# Fitting a nanobody to the ribosomal silencing factor RsfS

A surface that mixes oily and charged groups poses a chemical problem: a binder must cover the first without stranding the second away from water. This site on RsfS, a ribosomal silencing factor from Pseudomonadota, is such a surface, with aromatic, aliphatic and charged side chains spread over helices, strands and loops. All structures and binding effects described here, however plausible, were computed rather than measured.

Target sequence: MATAETLRDLAISVLDEHKALDIKSIDVRKQTDITDYLIIASGTSDRHLRALADAVMACMREEGVKPIGKEGLTVGDWALVDLGDVVVHVMRPEVRDFYQLERLWGELPQLRGQNEGR

Starting nanobody: QVQLVESGGGLVQPGGSLRLSCVASGFTSSPDLVVAMGWFRQAPGKEREGLSRIDIDGDGSTSYSDSVKGRFTISRDNAKNTVYLQMNSLKPEDTAVYYCARAELDGSILRPYLYWGQGTQVTVSS

A model of the two together, with the target as the first chain:
């Protein structure tokens, strides 16, 4: 059974191998229970974003990990691959700069399973 | 149905000013939703460029690209679901289609959503 850290490291390796730019990993375990790590990377075109997402999916299937889903390319300049313990976002650079995901994550309410005394 | 509608573009001489507006309609409010809005532009043959961003559901923090910092100012009127871009000291290289954008992060499912307006043309020429 692959750990979240193993999935994180595999996803980063695949993204790097496929020429993703500016790959970052964010530990979100203190902010949400939905996933453990967020991986963010940039691609240079819609086709590149699709190729990155597909490469992550293919790598995980080879490792015996069934991805939960893939979303996003029809709407605008991003794709998401949900691996359960890891969520991968690939974005065009200008969209990524616009999101400023570190800031958005810092403003999330304490929503996910942080119910003390339960 | 969600919609972003830009207005305020046009032809202006170098050194002039324009104020763009973007009205958002049909969007749902939620405590789990973190929202920012802002502006991009794209000139023919160039890559799309992010210009400015303002928090909608946060403290109203703003940011600017270096290319427009000091000349452009973003602001919001949440009661009207509107953001503005005040553009001063306009230069010919500011000629582009300007797009309003809205970024949402749904913290309950950790999903980003990104919405674009149709764009408004700004032309800076003598």
């Amino acid at each position: 059974m692959a750990t979240a850290e193993t999935l994180r490291d595999l996803a980063i390796s695949v993204l790097d191998e496929h020429k993703a730019l500016d790959i970052k990993s964010i530990d979100v375990r203190k902010q949400t229970d939905i996933t453990d790590y967020l991986i963010i990377a940039s691609g240079t075109s819609d086709r590149h974003l699709r190729a990155l997402a597909d490469a992550v999916m293919a790598c995980m299937r080879e490792e015996g990990v069934k991805p939960i889903g893939k979303e996003g390319l029809t709407v605008g300049d991003w794709a998401l691959v949900d691996l359960g313990d890891v969520v991968v976002h690939v974005m065009r650079p200008e969209v990524r700069d616009f999101y400023q995901l570190e800031r958005l994550w810092g403003e999330l309410p304490q929503l996910r399973g942080q119910n003390e005394g339960r | 149905q969600v919609q972003l509608v830009e207005s305020g573009g046009g032809l202006v001489q170098p050194g002039g000013s324009l104020r763009l507006s973007c009205v958002a309609s049909g969007f749902t409010s939620s405590p789990d939703l973190v929202v920012a809005m802002g502006w991009f532009r794209q000139a023919p043959g160039k890559e799309r460029e992010g210009l400015s961003r303002i928090d909608i559901d946060g403290d109203g923090s703003t940011s600017y690209s270096d290319s427009v910092k000091g000349r452009f100012t973003i602001s919001r009127d949440n009661a009207k679901n509107t953001v503005y871009l005040q553009m001063n000291s306009l230069k010919p290289e500011d000629t582009a289609v300007y797009y309003c954008a809205r970024a949402e992060l749904d913290g309950s499912i950790l999903r980003p959503y990104l919405y674009w307006g149709q764009g408004t043309q700004v032309t800076v020429s003598s």

Residues are numbered sequentially along each chain, not by an antibody scheme. Each design made one edit to the template, meaning the best design so far.

## 1. L114→V

The binder's L114, in CDR3, rested against target residues V95, F98 and Y99. Shortening it to valine was flagged as probably looser in predicted binding than the template. No reliable pose emerged, so lost reach was only a possible explanation. Leucine stayed.

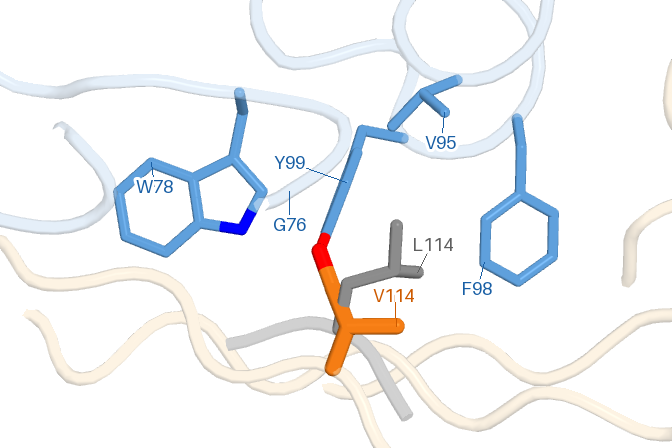
L114→V, with the old side chain gray, the new one orange, and target residues including V95, F98 and Y99 blue. The close-ups each come from a single predicted structure, whose polar contacts are dashed; the discussion ignores those that don't recur across predictions.

## 2. S108→G

S108 in CDR3 only grazed the target's I34. The change to glycine seemed to hurt predicted binding and was dropped. The variant could not be placed with confidence; perhaps glycine made the loop too flexible.

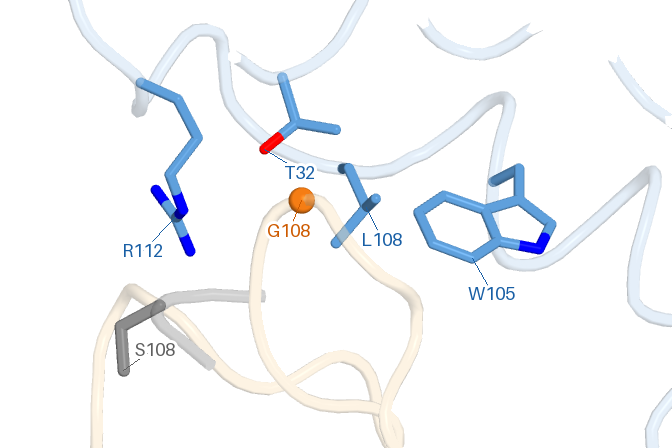
S108→G laid onto the earlier design's pose, with target residues T32, W105, L108 and R112.

## 3. G107→I

G107 in CDR3 made glancing contact with the target's I34 and R112. With isoleucine there, interaction was predicted to be favoured, and this design became the template. I107 lay against the target's L108 and R112, while binder R53 gained a hydrogen bond to target Q100. The added nonpolar surface probably helped.

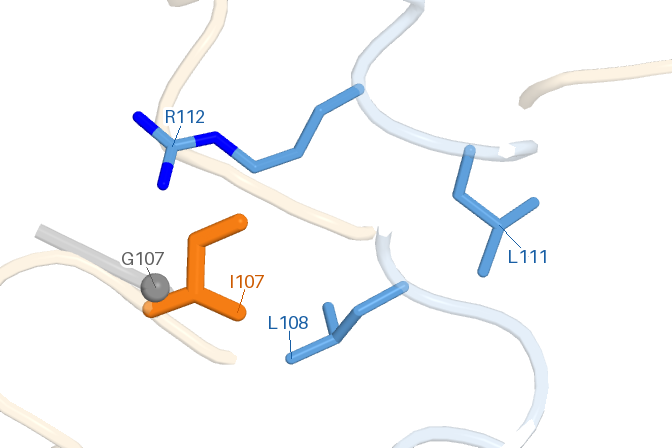
G107→I with target residues L108, L111 and R112.

## 4. R53→A

R53 in CDR2 hydrogen-bonded to the target's Q100 and the backbone of F98 and Y99, and leaned on F98 and Q100, despite the target's positive R103 nearby. Alanine was predicted to bind far more loosely and was rejected. It gave no dependable pose, but a methyl group cannot supply those hydrogen bonds.

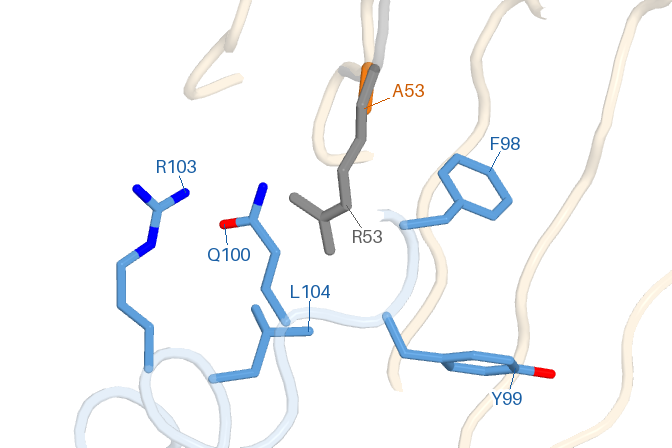
R53→A with target residues F98, Y99, Q100 and R103.

## 5. D32→E

D32 in CDR1 had no lasting contact with the target. Lengthening it to glutamate seemed to do little to predicted binding, so the template stood. E32 found no partner either, which probably explained the tie, although binder L114 picked up contact with target Y99.

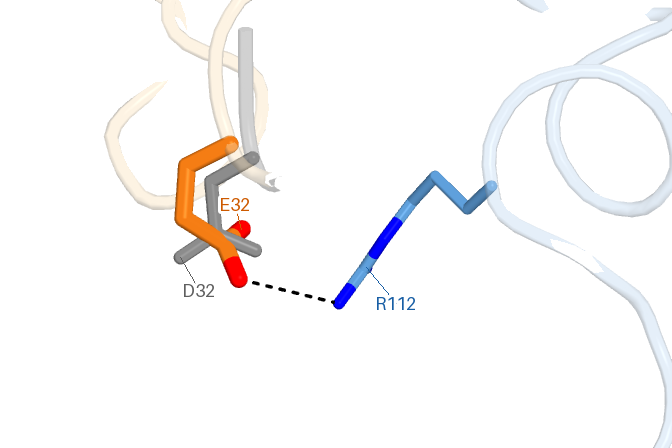
D32→E with target residue R112.

## 6. A36→V

A36 in CDR1 brushed the target's F98. Under the valine variant, interaction was predicted to be disfavoured, and alanine remained. Valine made fuller contact with F98, so the contacts alone did not explain the loss. Its branches may have crowded the ring.

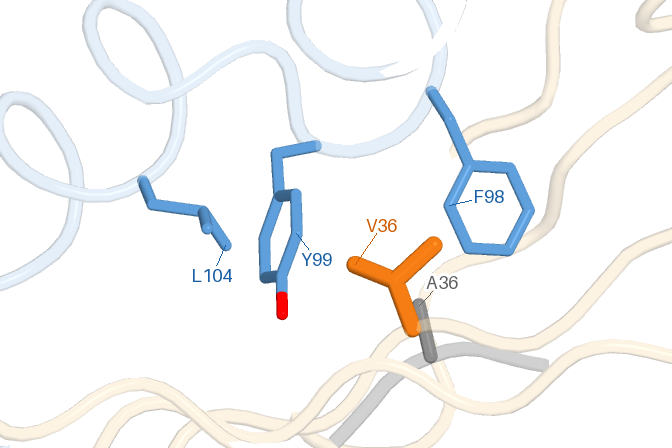
A36→V with target residues F98, Y99 and L104.

## 7. R53→N

Asparagine replaced the CDR2 arginine that held the target's F98–Q100 stretch. The prediction flagged it as probably much looser than the template, which kept R53. No trustworthy pose resulted. Asparagine can donate hydrogen bonds, but was presumably too short to reach the same partners.

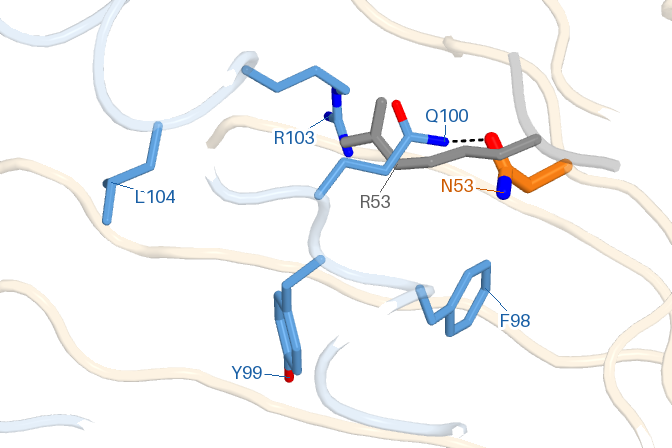
R53→N with target residues F98, Y99, Q100 and R103.

## 8. L110→W

L110 in CDR3 nestled against the target's I34, T35 and W105. The change to tryptophan appeared to hurt modelled binding and was set aside. The ring kept target W105 but traded I34 and T35 for T32, suggesting that it was too bulky to sit where leucine had.

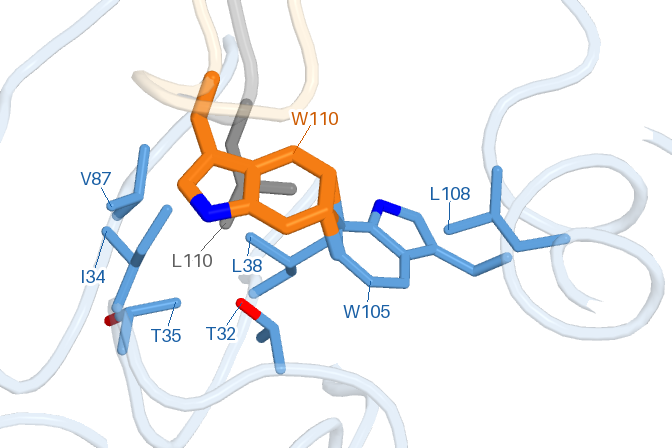
L110→W with target residues T32, I34, T35 and W105.

## 9. D55→T

D55 in CDR2 formed a salt bridge with the target's R103, while lying near its like-charged E107. With threonine, computed binding was disfavoured, so aspartate stayed. T55 made no stable contact, and binder R53 lost its hydrogen bond to target Q100. These losses apparently outweighed any relief from repulsion.

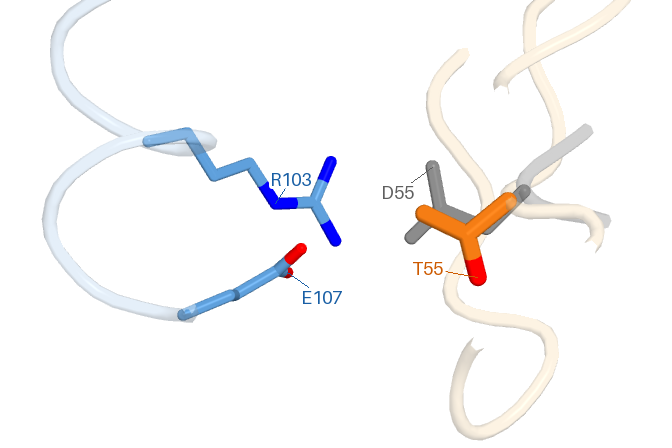
D55→T with target residues R103 and E107.

## 10. R111→F

R111 in CDR3 formed salt bridges with the target's E71 and D82 and lay across its L80. Phenylalanine was expected to bind far more loosely and was discarded. Its pose was uncertain, but an uncharged ring would leave both carboxylates without their partner, a likely cost.

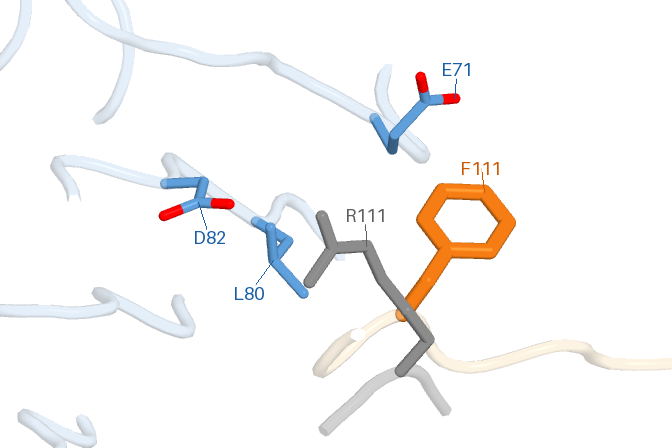
R111→F with target residues E71, L80 and D82.

## 11. P112→M

P112 in CDR3 sat among the target's W78, H89 and Y99. Changing it to methionine seemed to weaken predicted binding, so proline remained. Methionine touched target W78, Y99 and L101 but left H89, and binder L114 lost target F98. Proline's compact, rigid ring probably helped seat this stretch of loop.

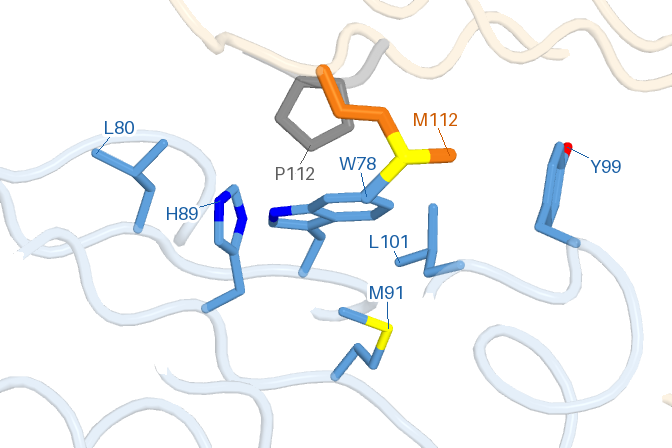
P112→M with target residues W78, H89, Y99 and L101.

## 12. I109→T

I109 in CDR3 just skimmed the target's I34. Under the threonine variant, interaction was predicted to be favoured, making it the new template. T109 touched I34 just as lightly, but binder L110 now reached target V87. A small loop adjustment may have brought the benefit through this neighbour.

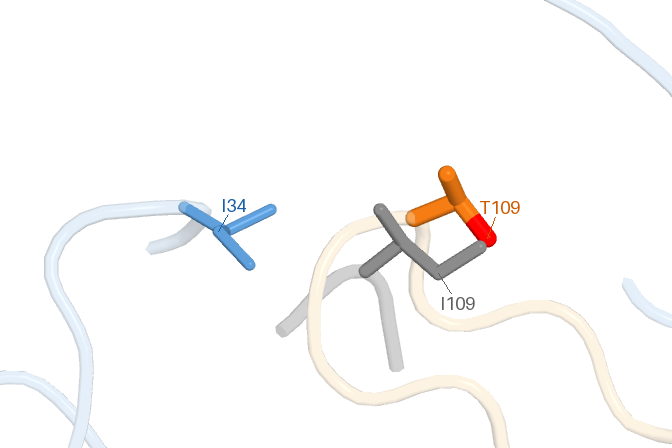
I109→T with target residue I34.

## 13. L114→V

On the updated template, L114 in CDR3 contacted the target's D77 and V95. Valine was again flagged as probably looser in the prediction and was not kept. It touched target W78 and Y99 instead, suggesting that the shorter chain could not cover leucine's patch.

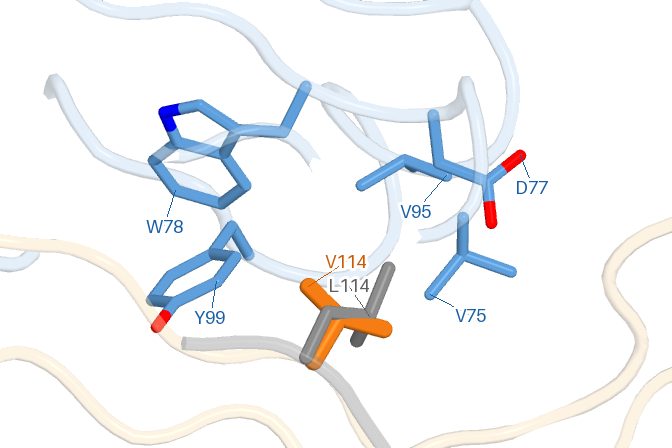
L114→V with target residues D77, W78, V95 and Y99.

## 14. R53→D

R53 in CDR2 now lay against the target's F98 and Q100, hydrogen-bonding to the latter, with target R103 still close. Reversing its charge with aspartate seemed to hurt predicted binding greatly, and arginine stayed. No convincing pose formed. As with alanine and asparagine, the likely cost was arginine's reach and hydrogen bonding, whatever the attraction to R103.

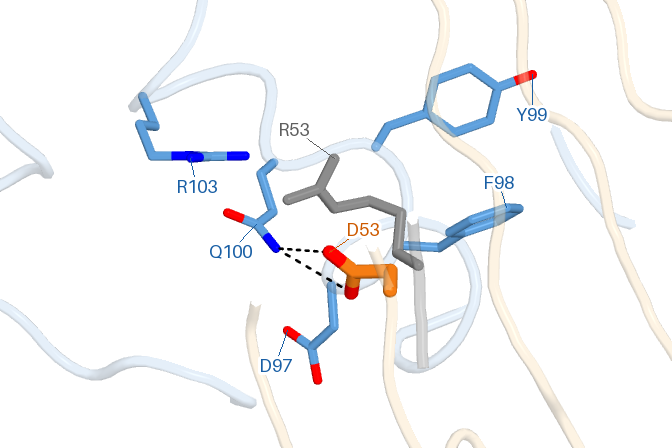
R53→D with target residues D97, F98, Q100 and R103.

## 15. P112→E

P112 in CDR3 rested on the target's W78 and H89. With glutamate, interaction was predicted to be strongly disfavoured, leaving the template unchanged. Yet E112 kept both contacts, added target Y99 and hydrogen-bonded to H89. Burying a charge and losing proline's rigidity probably cost more than these contacts returned.

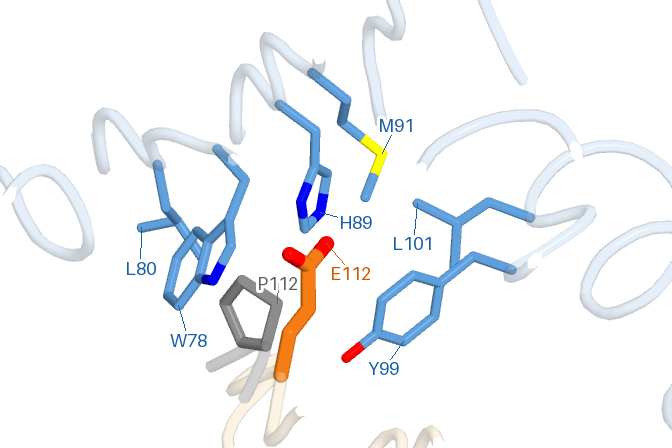
P112→E with target residues W78, H89 and Y99.

## 16. D59→H

D59 in CDR2 had no persistent target partner. Histidine was probably indistinguishable from the template in predicted binding and was not adopted. Binder W116 gained contact with target D77, but H59 itself remained unengaged, the likely reason that little changed.

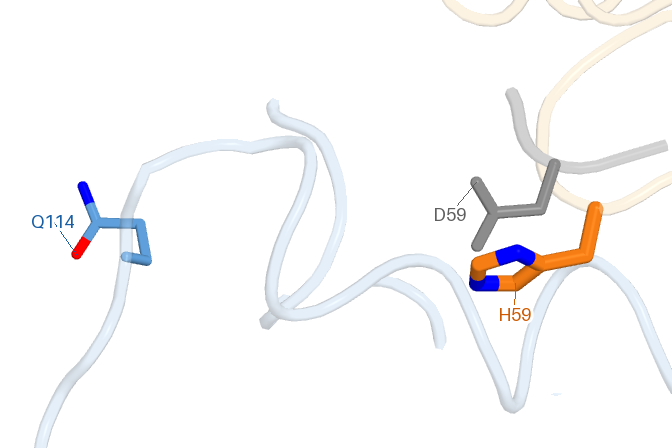
D59→H with target residue Q114.

## 17. L105→Y

L105 in CDR3 lightly touched the target's Y99, L101 and W105. The change to tyrosine seemed to help predicted binding greatly and was kept. Y105 settled against all three, plus target H89 and L104, and hydrogen-bonded to H89. Its ring probably filled space that leucine had left open while bringing a hydroxyl to a polar partner.

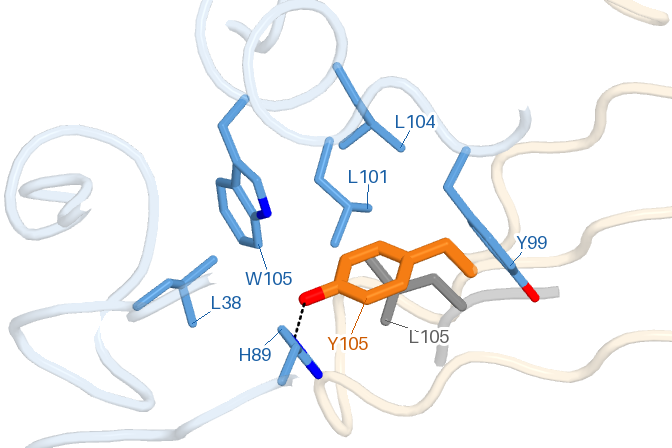
L105→Y with target residues H89, Y99, L101, L104 and W105.

## What RsfS wants from a binder

Design 17 was the best overall, carrying G107→I, I109→T and L105→Y. It ranked far above the start in predicted binding, with a confidently modelled interface.

Final sequence: QVQLVESGGGLVQPGGSLRLSCVASGFTSSPDLVVAMGWFRQAPGKEREGLSRIDIDGDGSTSYSDSVKGRFTISRDNAKNTVYLQMNSLKPEDTAVYYCARAEYDISTLRPYLYWGQGTQVTVSS

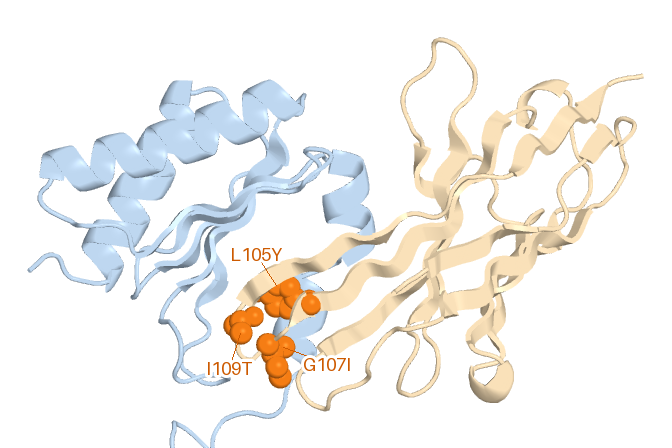
The whole final complex, with the target pale blue, the binder pale orange and side chains that differ from the start as orange spheres.

The predictions favoured a CDR3 fitted closely to the target's nonpolar surface: tyrosine at 105 for both packing and hydrogen bonding, isoleucine at 107, leucines at 110 and 114, and proline at 112. At the lightly engaged position 109, threonine was preferred to isoleucine.

Around that core, they favoured matched polar partners: binder R53 against target F98 and Q100, binder D55 opposite target R103, and binder R111 opposite target E71 and D82.

They argued most strongly against shortening the binder's R53, replacing R111 with an uncharged ring, or putting an acid at 112. Extra bulk at 36 or 110, threonine at 55, glycine at 108, methionine at 112 and valine at 114 were also disfavoured. The edits at 32 and 59, which lacked steady target contacts, made little predicted difference.